The starting design is a 67-residue minibinder that lays two helices and a trailing loop against its target, an FCD domain-containing protein from Alphaproteobacteria.

Target: MAVERAATELAAPRLNGNHLRTIRHHASERTIAAREGDIDRYLRANFDFKFAIYRHCGNGHLLFLIETLWLQAGPFLRKLVEDTKMTASEVLDVDSHEIAVAALEAKNAQKAREAIASDIRDAANYLLSHAKFRKPS

Starting binder: NERDERYKRLIEAGADVVERHAEKALDLILAGESTSKIMSAITVVEKLASQVLAFASSVIPSPDDDD

Folding the sequences together gives this model.
Amino acid sequence: MAVERAATELAAPRLNGNHLRTIRHHASERTIAAREGDIDRYLRANFDFKFAIYRHCGNGHLLFLIETLWLQAGPFLRKLVEDTKMTASEVLDVDSHEIAVAALEAKNAQKAREAIASDIRDAANYLLSHAKFRKPS
Amino acid sequence: NERDERYKRLIEAGADVVERHAEKALDLILAGESTSKIMSAITVVEKLASQVLAFASSVIPSPDDDD
Repeated sequence: MAVERAATELAAPRLNGNHLRTIRHHASERTIAAREGDIDRYLRANFDFKFAIYRHCGNGHLLFLIETLWLQAGPFLRKLVEDTKMTASEVLDVDSHEIAVAALEAKNAQKAREAIASDIRDAANYLLSHAKFRKPS
Repeated sequence: NERDERYKRLIEAGADVVERHAEKALDLILAGESTSKIMSAITVVEKLASQVLAFASSVIPSPDDDD
């Protein structure tokens, strides 16, 4: 979604070494959670990873728009993951966070933006392709 | 099956509407428009997202669905 890509592009030049260490920590937590099949930890680490970037976009209204979307979609995405009984590695592109972190560390805002391409909508669409829909009575 | 594909397309169409309004709100934000105008646009996004998610929830059963 263009909103999250815009936030990533704005944040990239504002990140310092401490910010990057925090971002990398969350990316590592997501990878660990995926390997352990810990969906709660995975979803939490995914959220923390993205917002560790977005909080540095320099625009409070942009951050609020993104928070609003995540508050609406988050519980639904969690329900979909639980309903499909998919592993964390099957749900999302695990490598995208590592690619995004490497791009941010290299000060490559465009590559970081492209690696953050897995936004709320993309996650929902992927999960919906595996969802079971209500059968007619 | 065709029913599941139709539900998926309806949810995707609703998500498109939400995304278009989120992009309008983004344009206002980047243009430096007033807080009142920006917050009004974000409220529209919130309401539309809520409607799409309510529909999606209604057509995707609980894990406890025995049938």

Binder L26, I29, I42 and V45 cover a largely nonpolar patch on the target's helices, while I60 and the start of helix 1 surround target F133. Nothing here has been made or tested; all structures and binding effects are computed. Each candidate is built on the template, meaning the best design so far.

## Candidate 1: Y7K+A49N+S62T

Binder Y7 rests on target F133, A49 meets target Q72, and S62 grazes target K79. Should the binder carry these substitutions, its predicted affinity rises, making this the template. K7 keeps its partner, T62 settles against target K79, and N49 hydrogen-bonds to target Q72 while reaching L69. Pairing two amides plausibly helps, though no substitution is tested alone.

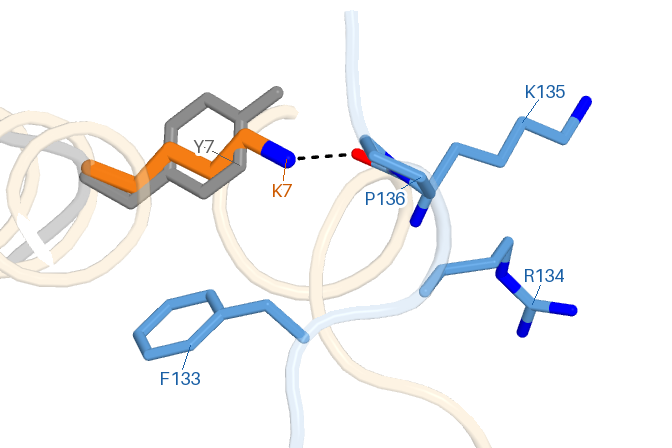
Y7K near target F133 and R134, with the old side chain gray, the new one orange and target residues blue. In every panel, a dashed line is a polar contact in that particular model; the discussion ignores those that don't recur across predictions.

## Candidate 2: L26F+D65E

L26 sits against target A2, V3 and A6, and D65 forms a salt bridge with target R134. With this pair, the binder is expected to bind far less tightly. E65 keeps the bridge, while F26 trades target A2 for M1 and L62. I suspect the rigid ring fits poorly.

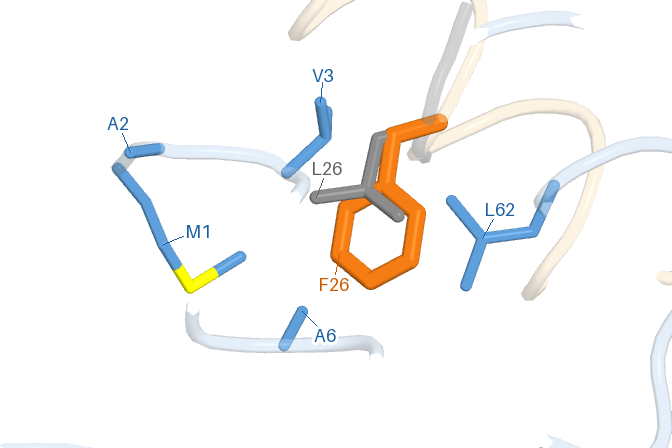
L26F among target M1, A2, V3, A6 and L62.

## Candidate 3: N49G+A56L

N49 contacts target L69 and Q72, and A56 touches target F76. This candidate greatly underperforms the template in predicted binding. G49 loses the hydrogen bond, and L56 finds no new partner. Glycine may also loosen the helix, and leucine may crowd the target's ring.

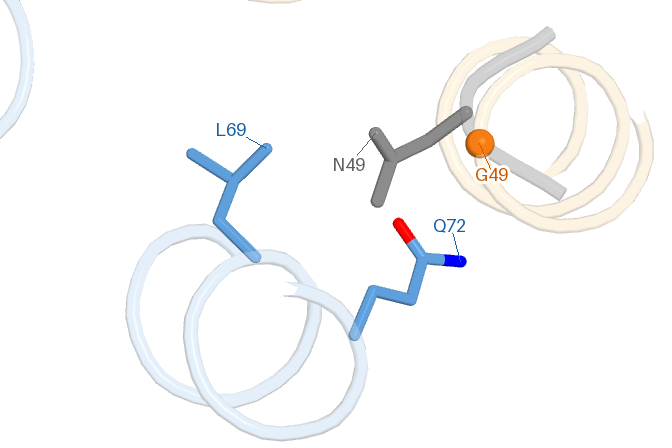
N49G beside target L69 and Q72.

## Candidate 4: D4M+I29S

D4 lies against target F133, and I29 against target H61 and L62. When you put both substitutions in, computed affinity falls sharply. M4 shifts to target K135, while S29 hydrogen-bonds to target N59 and H61 but leaves L62. The new bonds apparently cannot repay the lost packing.

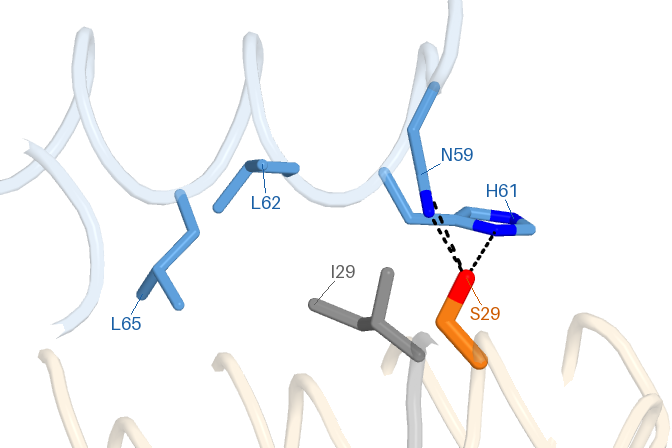
I29S near target N59, H61 and L62.

## Candidate 5: E46A+A56V+P63D

E46 contacts target T68 and Q72, A56 meets target F76, and P63 skims target E82 and D83. As for this trio, the binder ends up binding worse in the model. A46 keeps a backbone hydrogen bond to target Q72 but drops T68, V56 stays on target F76, and D63 has no stable partner. Binder L53 and P61 also lose packing, so the cost may be spread out.

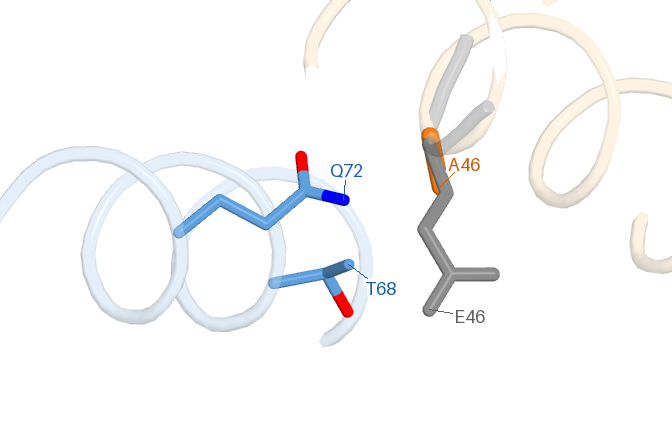
E46A beside target T68 and Q72.

## Candidate 6: L26M+M39L+P61E

L26 covers target A2, V3 and A6, M39 touches target F64, and P61 runs along target K132 to R134. The variant shows essentially unchanged predicted binding, so the template stays. M26 exchanges target A6 for L62, L39 keeps its partner, and E61 makes a backbone hydrogen bond with target K132 while leaving F133. Both nonpolar swaps seem tolerable, although gains and losses could cancel.

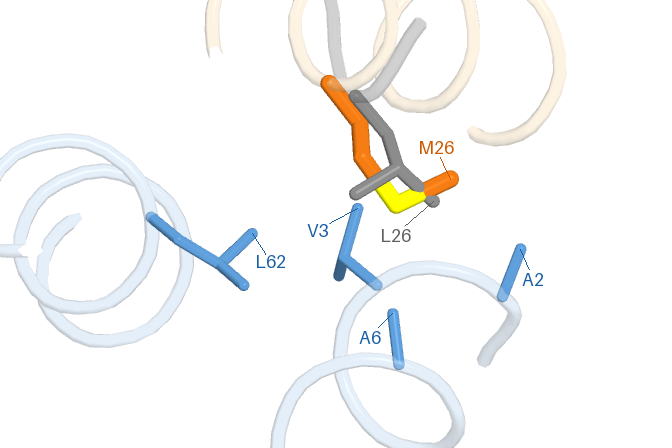
L26M among target A2, V3, A6 and L62.

## Candidate 7: E19D+L26N+I60K

E19 touches target M1, L26 covers the target's first helix, and I60 nestles among target F76, L80, A131 and F133. Should the binder carry all three substitutions, its predicted affinity plunges. No reliable bound arrangement emerges, so contacts cannot explain it. Putting polar groups into two greasy sites is a likely cause.

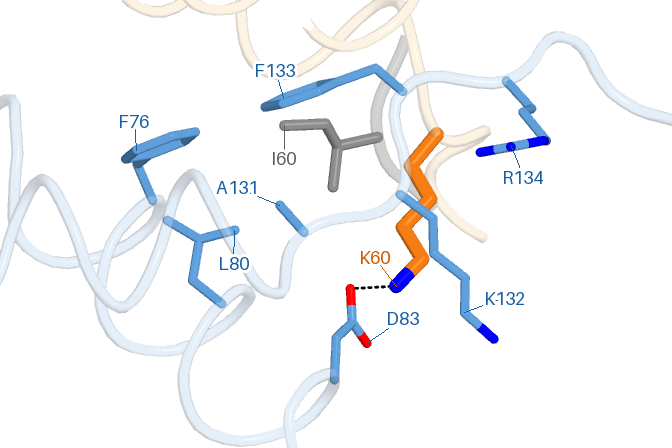
I60K near target F76, L80, A131 and F133.

## Candidate 8: I42L+P63A

I42 presses against target F64 and L65, while P63 brushes target E82 and D83. With these substitutions, the binder is expected to bind much more weakly. Its placement becomes uncertain, leaving no contacts to interpret. Isoleucine's branching or proline's stiffness may matter more than these modest swaps suggest.

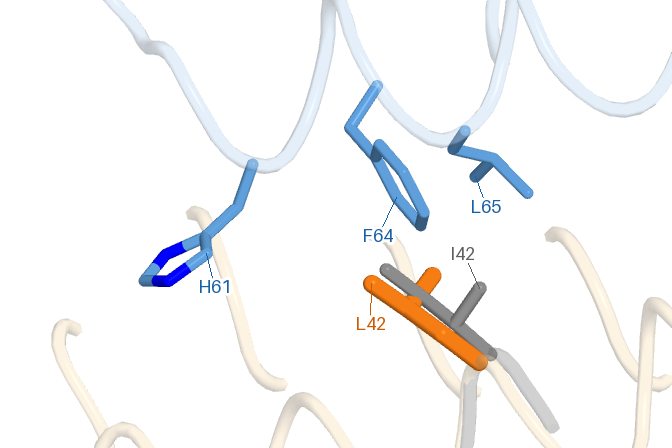
I42L beside target H61, F64 and L65.

## Candidate 9: N1S+P61I

N1 has no lasting target contact, and P61 lies along target K132, F133 and R134. This candidate outperforms the template in predicted binding and replaces it. S1 stays free, while I61 keeps those partners and adds a backbone hydrogen bond with target K132. Binder E61 also makes that bond in candidate 6, so retaining nonpolar contact with target F133 may be the difference.

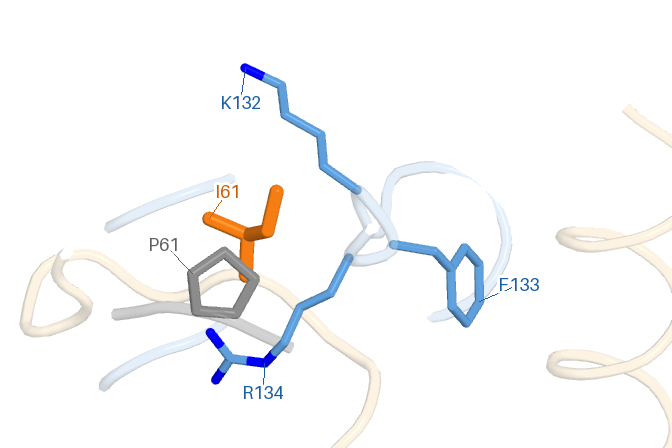
P61I along target K132, F133 and R134.

## Candidate 10: D4S+I60W

D4 touches target F133, and I60 contacts target F76, A131, F133 and R134. When you introduce this pair, modelled affinity drops steeply. S4 nearly loses its contact. W60 reaches target L80, L127 and L128, but both it and binder S58 lose backbone hydrogen bonds to target R134. The bulky ring may displace the target's loop.

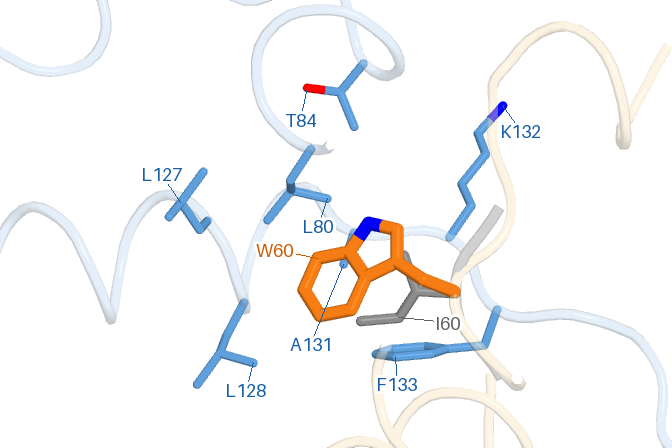
I60W among target L80, L127, L128 and F133.

## Candidate 11: E19A+I29E

E19 hydrogen-bonds to the backbone of target M1 and A2, and I29 leans on target H61 and L62. Here the binder ends up with far worse predicted binding. A19 loses those bonds, and E29 bonds to target N59 and H61 while abandoning L62. As with serine, a polar group seems a poor replacement at binder position 29.

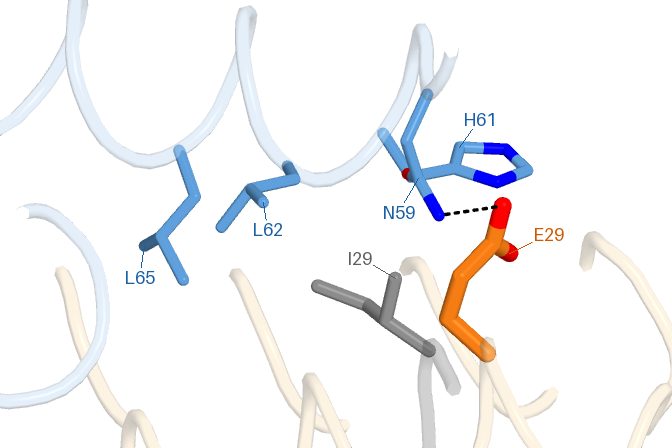
I29E near target N59, H61 and L62.

## Candidate 12: E23F+I42Y

E23 meets target A2, and I42 sits on target F64 and L65. The variant shows greatly reduced computed binding. There is no trustworthy docked structure to inspect, but tyrosine may be too large for a site suited to isoleucine's shape.

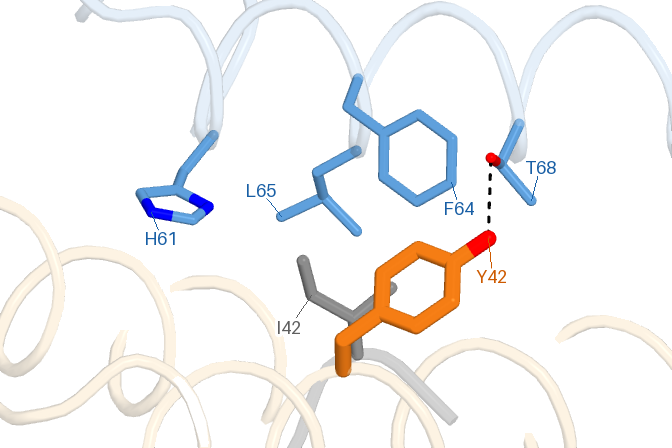
I42Y beside target H61, F64, L65 and T68.

## Candidate 13: I11P+A56S

I11 contacts target L128, and A56 contacts target F76. Should the binder carry both substitutions, its affinity is predicted to fall a long way. S56 keeps its partner, but P11 moves to target F133, which binder D4 and K7 release. Proline probably distorts helix 1.

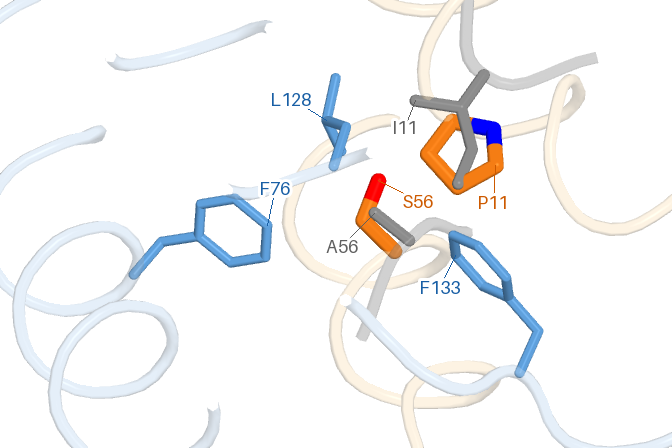
I11P+A56S with target F76, L128 and F133.

## Candidate 14: D4N+L30Q

D4 rests on target F133, and L30 only just reaches target L10. With this pair, the binder is expected to bind less tightly. N4 keeps its contact, Q30 grazes target A6, and binder E19 loses its hydrogen bonds. The cause is unclear, though aspartate's charge may help stabilize the start of the helix.

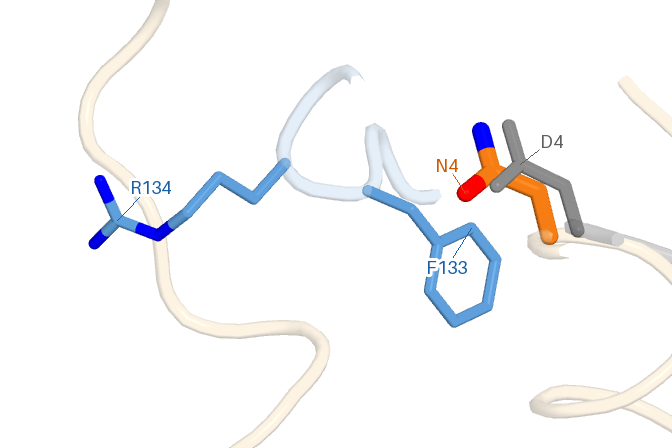
D4N near target F133 and R134.

## Candidate 15: E19A+S57I

E19 bonds to target M1 and A2, while S57 touches target F76 and bonds through its backbone to target R134. This candidate underperforms the template in modelled binding. I57 stays on target F76, but both positions lose their hydrogen bonds, which may explain the decline.

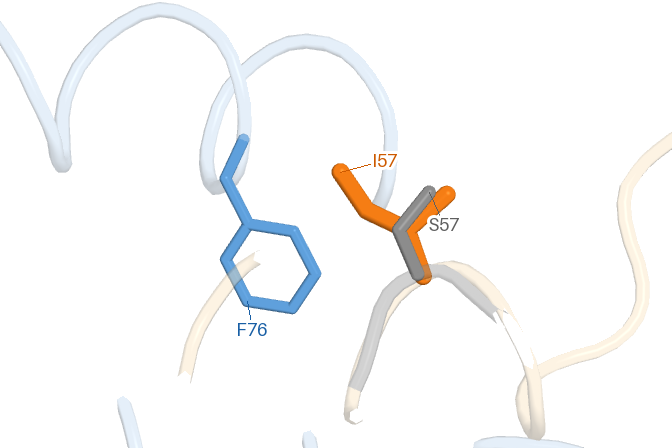
S57I beside target F76.

## Candidate 16: K7M+E12R

K7 touches target F133 and bonds to the backbone of target R134, while E12 meets target L128. When you put these substitutions in, predicted affinity rises, and this becomes the template. M7 and R12 keep the packing, and binder R3 and K8 now hydrogen-bond to the backbones of target R134 and S129, respectively. Methionine may suit the aromatic neighbor, but its effect cannot be separated from arginine's.

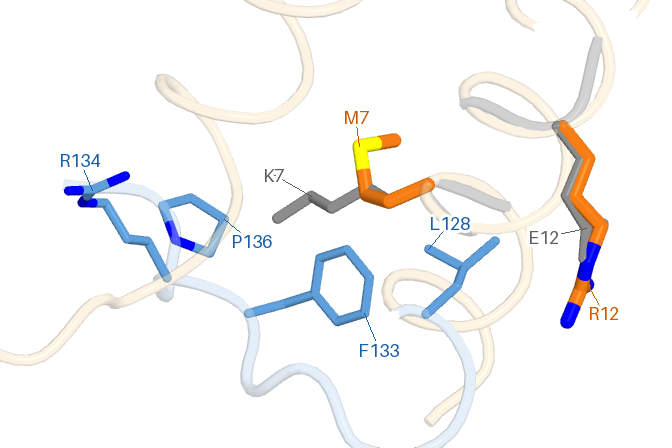
K7M+E12R near target L128, F133 and R134.

## The resulting design and what the target wants

Candidate 16 is the best overall, with far better predicted binding than the start. It carries N1S+Y7M+E12R+A49N+P61I+S62T.

Final binder: SERDERMKRLIRAGADVVERHAEKALDLILAGESTSKIMSAITVVEKLNSQVLAFASSVIITPDDDD

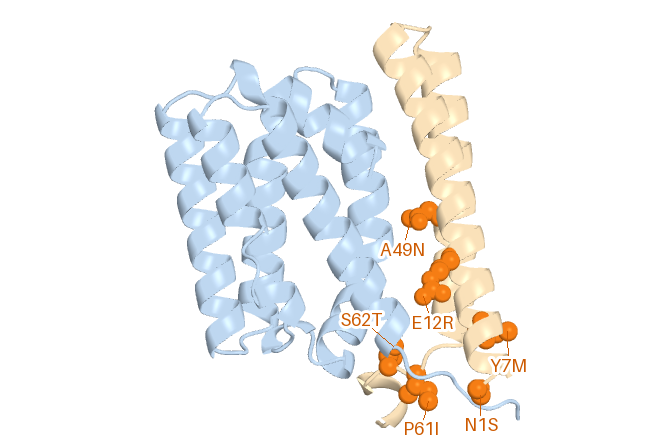
The final complex, with the target pale blue, the binder pale orange and side chains that differ from the start as orange spheres.

Because substitutions always come in groups, these preferences are inferences. On the target's helices, the predictions favor nonpolar, nonaromatic binder residues: leucine or perhaps methionine at 26, and isoleucine at 29 and 42. They favor polar groups where a partner is available, with binder E19 at the target's N-terminal backbone and N49 at target Q72.

Around target F76 and F133, the predictions favor a small A56 and nonpolar M7, I11, I60 and I61 on the binder, along with D4 and backbone hydrogen bonds to the target's loop. They argue against aromatic bulk at binder positions 26, 42 and 60, polar residues at 26, 29 and 60, and helix breakers at 11 and 49.